The target is a bacterial protein with a HicB-like antitoxin domain. The site of interest spans several of its strands and the adjoining loops, and the binder is a nanobody, numbered sequentially along its chain. All structures and outcomes here are computed, and none has been tested by experiment.

Target sequence: MYKDLYVFPAIFDYAEDGISVEFPDLPGCLTCGDNTEEALKNAKEALELHLYGMEKDNEPIPEPTPIDKIKIEPNQVLVLVEAWMPLVRSEMDNKAVKKTLTLPKWLNDLAEKKKINFSRVLQQALKEQLGIKEREI

Starting nanobody: EVQLVESGGGQVETGGSLRLSCQASGSTSGIKFVAWFRQRPGKEREFVATIFSNNGRTTYGSSVKGRFTISRDNAKSTVYLQMNSLKPEDTAVYYCYAMSSGSESWGQGTQVTVSS

Predicted structure:
Amino acid sequence: MYKDLYVFPAIFDYAEDGISVEFPDLPGCLTCGDNTEEALKNAKEALELHLYGMEKDNEPIPEPTPIDKIKIEPNQVLVLVEAWMPLVRSEMDNKAVKKTLTLPKWLNDLAEKKKINFSRVLQQALKEQLGIKEREI
Amino acid sequence: EVQLVESGGGQVETGGSLRLSCQASGSTSGIKFVAWFRQRPGKEREFVATIFSNNGRTTYGSSVKGRFTISRDNAKSTVYLQMNSLKPEDTAVYYCYAMSSGSESWGQGTQVTVSS
């Protein structure tokens, strides 16, 4: 069973040409940045995508190694990175997909002449048929 | 920009060995790490191994640890993946990957097929 909240330690390795980031518990979860702020932003994104991929593949997600048990070298810093998976899952489920459809020619030609956004119309119609109401912001 | 060319793929029997090569060219001095990923038939791309440029440290995916070894030859700008004790589950297209600040590069991939 997958959790909603994960916190994993990352190793930030500082060099003259930038920062390398890895997660000791998640082999292959890698990124970098030119400065600490960028590296942290990229680390969060990398962790989120990596965990999402593991969830989709039904892979067990390991327990994080306690931060006080991780050995680091000179020029390395441990950083705890948080992933809130409900947001990640929602964002990935909302990614656009291509659908190939057919329409009667007369309807298609009228819609194109009026410059109707087919995708937006389809999305709205599906939401109504499914009973989905978007929240106001 | 960094260009990556993989080689060394092929067909081998279960229990056999192969050595993959990834030769880098272009702006290679900025590479932070080089990694191998693989895509098995019908599966998402998965991590195999990494070697970090600054200290040579290596990490491995759990399914290959103990069987695969990543190494480098800085004089040739080449990273190797020594694959031992190969299993049918290792059949995949293997991709070389390099990350630099602000960019990433993938190789074209090399096919590895492990027969029963």

Round 1 makes Asn55Ser and Arg57Thr in CDR2. Asn55 grazes target Asp13 and Gln76, and Arg57 forms a salt bridge with target Glu22. Relative to the running best, the pair makes the predicted interaction weaker. No reliable pose emerges, but threonine cannot replace arginine's charge, a plausible cost.

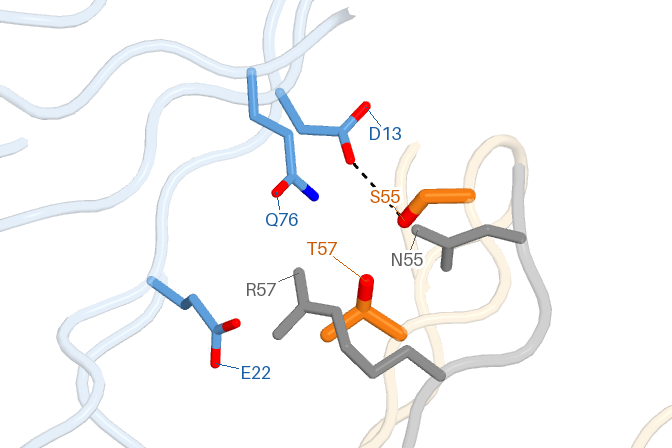
Arg57Thr and Asn55Ser near target Asp13, Glu22 and Gln76, with old side chains gray, new ones orange and target residues blue. Each close-up shows one of several predicted models, with close polar atoms joined by dashes; the text follows the consensus of the predictions, so the two can differ.

Round 2 pairs Lys32Asn in CDR1 with Asn54His in CDR2. Lys32 hydrogen-bonds to the backbone of target Asp17 and rests against Asp17, Gly18 and Cys32, while Asn54 hydrogen-bonds to target Asp13. According to the prediction, this variant binds worse than the running best. Its placement is uncertain, though asparagine may lack the reach and charge that suit lysine to this acidic patch.

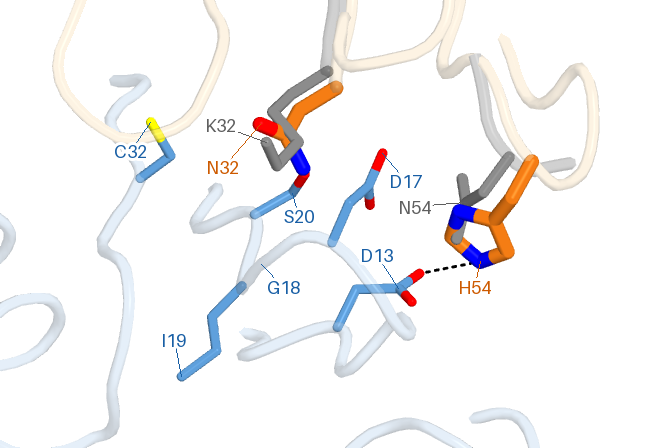
Lys32Asn and Asn54His near target Asp13, Asp17, Gly18 and Cys32.

Round 3 combines Gly30Phe, Lys32His and Met99Phe. Gly30 in CDR1 has no lasting contact, Lys32 holds the target's Asp17 loop, and Met99 in CDR3 lies against target Thr31 and Cys32. Under these mutations, the interface is expected to become much weaker. No pose is dependable, so crowding by the new rings and loss of the lysine are only possible explanations.

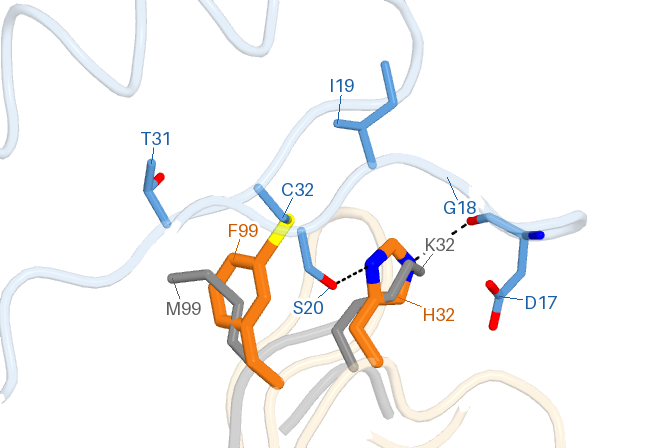
Lys32His and Met99Phe near target Asp17, Thr31 and Cys32.

Round 4 makes Lys32Gly, Phe52Leu and Ser100Pro. Lys32 meets target Asp17, Phe52 in CDR2 leans on target Glu22, and Ser100 in CDR3 brushes target Cys32. Edited this way, the binder is predicted to bind far less strongly, and it finds no settled position. Glycine removes a contacting side chain, and proline may distort CDR3.

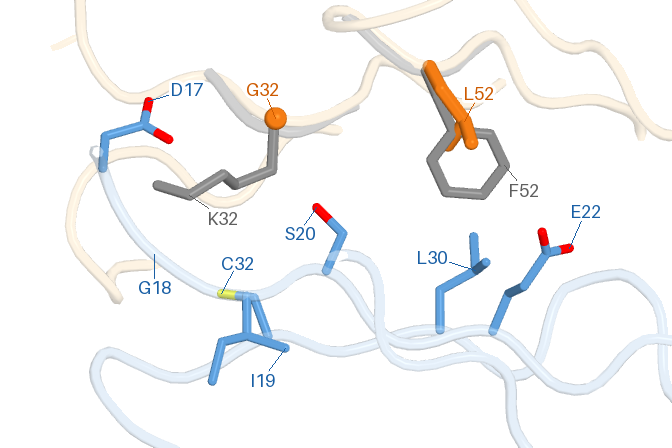
Lys32Gly and Phe52Leu overlaid on the earlier pose, near target Asp17, Glu22 and Cys32.

In round 5, Arg57Leu and Ser101Gly replace the salt bridge partner of target Glu22 and a CDR3 serine that hydrogen-bonds to target Asp34. The modeled pair appears to impair binding greatly. The pose is unresolved, but neither new side chain can supply those polar bonds.

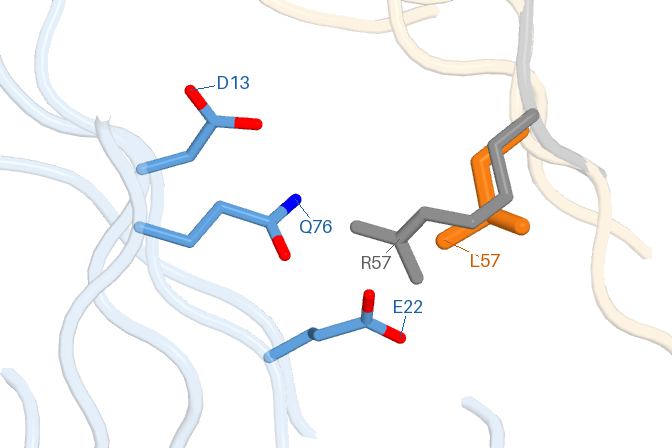
Arg57Leu overlaid on the earlier pose, near target Asp13, Glu22 and Gln76.

Round 6 makes Phe52Val, Ser100Val and Ser101His, whose original residues meet target Glu22, Cys32 and Asp34, respectively. The predicted verdict is looser binding than the running best, with no trustworthy pose. Valine may cover too little surface at 52, or histidine may be too large at 101.

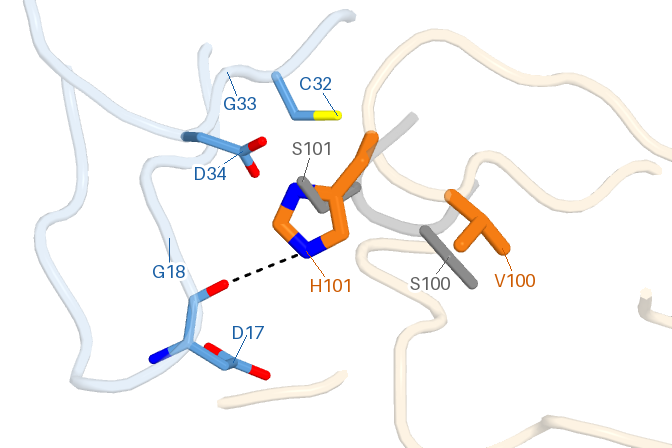
Ser101His and Ser100Val near target Cys32, Gly33 and Asp34.

Round 7 brings Phe33Val and Arg57Asn. Phe33 in CDR1 sits against target Leu30, and Arg57 pairs with target Glu22. Relative to the running best, the mutations weaken the computed interaction. The geometry is unclear, but the recurring loss of arginine suggests that its charge matters.

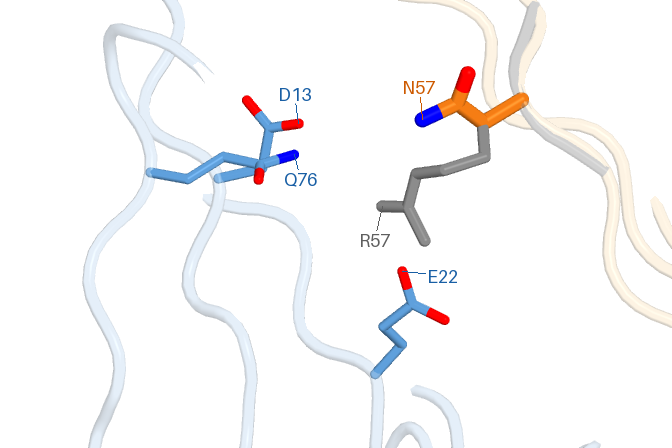
Arg57Asn overlaid on the earlier pose, near target Asp13, Glu22 and Gln76.

Round 8 changes CDR1 with Gly30Val, Phe33Leu and Ala35Met. Gly30 makes no steady contact, while Phe33 presses on target Leu30 and Ala35 just reaches it. The prediction has this variant binding worse than the running best. Without a credible pose, contacts cannot explain why these hydrophobic replacements fall short.

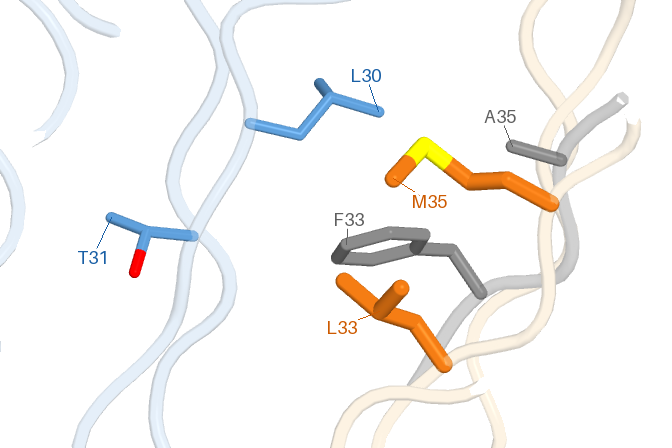
Phe33Leu and Ala35Met near target Leu30 and Thr31.

Round 9 makes Phe33His, Asn54Thr and Thr59Val. Phe33 contacts target Leu30, Asn54 bonds to target Asp13, and Thr59 in CDR2 skims target Glu22. Under this set, the modeled interface becomes much weaker and the placement uncertain. Polar histidine may suit the leucine poorly, and valine offers the glutamate no hydroxyl.

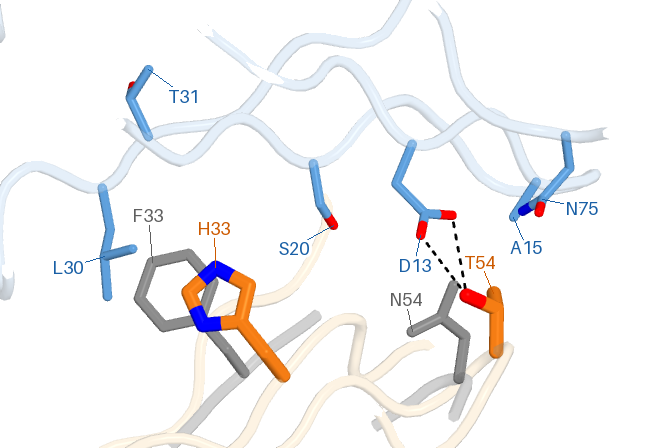
Phe33His and Asn54Thr near target Asp13, Ala15 and Leu30.

Round 10 introduces Phe52Tyr and Ser100Trp, where Phe52 rests on target Glu22 and Ser100 lightly touches target Cys32. If so edited, the binder is expected to bind less strongly. No clear pose shows whether the added hydroxyl or the bulky tryptophan is responsible.

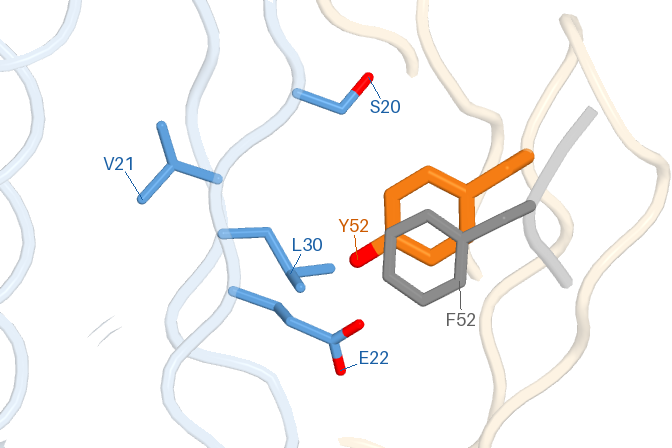
Phe52Tyr near target Ser20, Glu22 and Leu30.

Round 11 combines Phe33Val, Thr50Ile and Arg57Val. Phe33 and CDR2's Thr50 both contact target Leu30, and Arg57 bridges to target Glu22. In the model, the combination appears to impair binding severely, leaving no convincing pose. Losing the arginine is again a likely contributor.

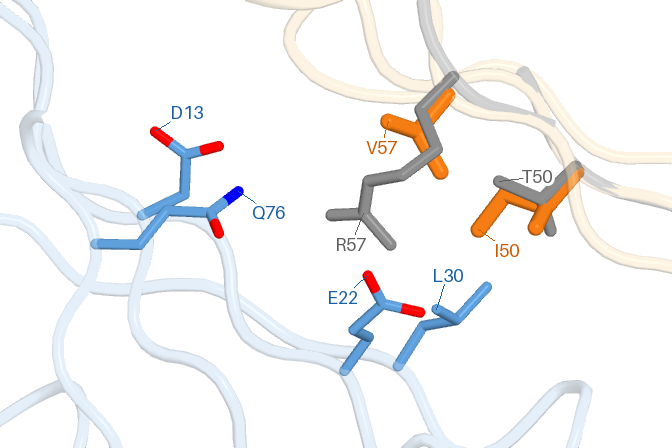
Arg57Val and Thr50Ile overlaid on the earlier pose, near target Asp13, Glu22 and Leu30.

Round 12 pairs Phe33Ile with Asn54His, replacing residues that touch target Leu30 and hydrogen-bond to target Asp13. This variant is predicted to bind more tightly and becomes the running best. Ile33 contacts target Ser20 as well as Leu30, and His54 trades the hydrogen bond for packing against target Asp13 and Ala15.

Broader packing may explain the gain, although neither mutation is isolated. Since valine and leucine at 33 appear in weaker designs, hydrophobicity alone seems insufficient. Asn54His also appears in round 2, so that setback may owe more to Lys32Asn.

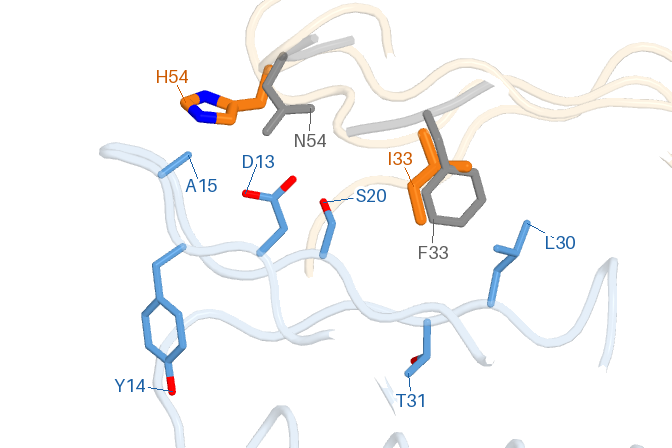
Asn54His and Phe33Ile near target Asp13, Ala15, Ser20 and Leu30.

Round 13 adds Tyr97Trp and Met99Ala in CDR3. Tyr97 has no persistent contact, while Met99 now lies across target Leu30, Thr31 and Cys32. Relative to the running best, the pair makes the predicted interaction much stronger, and both mutations are kept. Trp97 reaches target Leu30, Ala99 only grazes target Cys32, and binder Ser101 gains contact with target Gly33. The larger ring probably takes over covering the leucine, while the small alanine may let CDR3 settle closer.

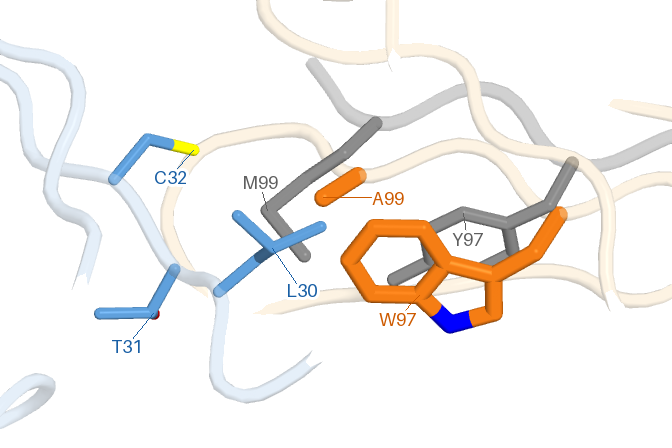
Met99Ala and Tyr97Trp near target Leu30, Thr31 and Cys32.

Round 14 makes Ile33Asp and Ser101Tyr. Ile33 now nestles against target Ser20, Leu30 and Thr31, while Ser101 touches target Gly33 and hydrogen-bonds to Glu38. According to the prediction, the variant binds far worse than the running best, and it is set aside. Its pose is undetermined, but burying a charge against leucine is probably costly, and tyrosine may not fit where serine does.

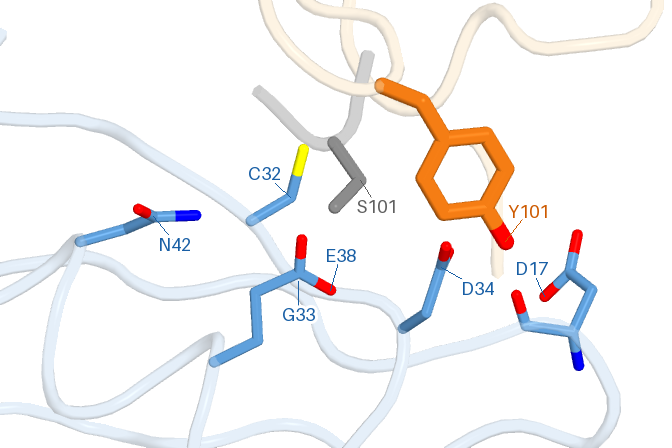
Ser101Tyr overlaid on the earlier pose, near target Gly33, Asp34 and Glu38.

Round 15 makes Lys32Arg, Thr50Asp and Ser53Ile. Lys32 now contacts target Gly18 and Cys32 and forms a salt bridge with Asp34. Thr50 touches target Leu30, and Ser53 in CDR2 has no stable contact. Under these mutations, the interface is predicted to become stronger, and all are carried forward.

Arg32 keeps the lysine's contacts and adds a salt bridge and a backbone hydrogen bond with target Asp17, plausibly because its broad guanidinium group can serve both aspartates. Asp50 still touches target Leu30 but puts a like charge near Glu22, and Ile53 makes no lasting contact, so neither is an evident help. Elsewhere in the binder, Phe52 gains packing and Asn55 a hydrogen bond with target Asp13, Thr59 bonds to target Glu22, and Arg57 loses a salt bridge it had acquired with Asp13.

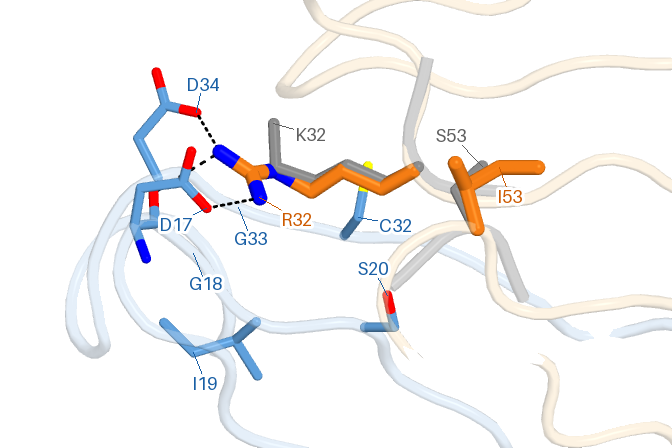
Lys32Arg and Ser53Ile near target Asp17, Gly18, Cys32 and Asp34.

The best design overall carries Lys32Arg, Phe33Ile, Thr50Asp, Ser53Ile, Asn54His, Tyr97Trp and Met99Ala. Its modeled interface is confident, and it is predicted to bind far better than the starting nanobody.

Best design: EVQLVESGGGQVETGGSLRLSCQASGSTSGIRIVAWFRQRPGKEREFVADIFIHNGRTTYGSSVKGRFTISRDNAKSTVYLQMNSLKPEDTAVYYCWAASSGSESWGQGTQVTVSS

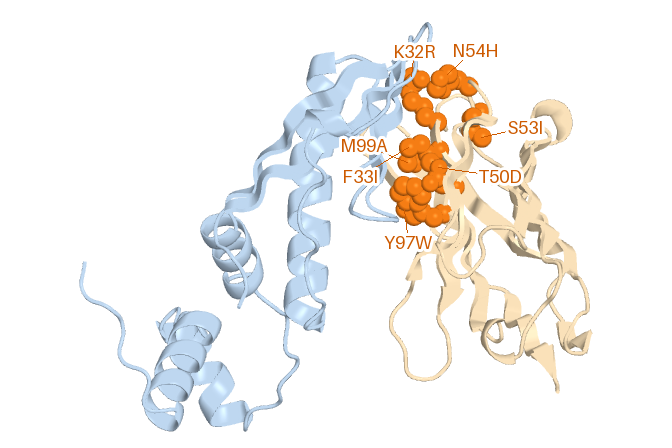
The whole final complex, with the target pale blue, the binder pale orange and side chains that differ from the start as orange spheres.

For this target, the predictions favor hydrophobic cover over Leu30, ringed by partners for its acidic residues. Binder Ile33 and Trp97 supply that cover, with a small residue at 99, while framework Phe37 and Phe47 rest on the target's Pro27–Gly28 loop. Binder positions 32 and 57 favor long, positive side chains, facing target Asp17 and Asp34 on one side and Glu22 on the other. Binder Phe52 and His54 lay rings against the strands, and the small polar Asn55, Thr59 and Ser101 hydrogen-bond to target Asp13, Glu22 and Glu38, respectively.

The predictions argue against removing the positive charges, putting polar or charged residues at binder position 33, or adding bulk at 99 to 101. Because every round changes several residues together, these preferences remain inferences.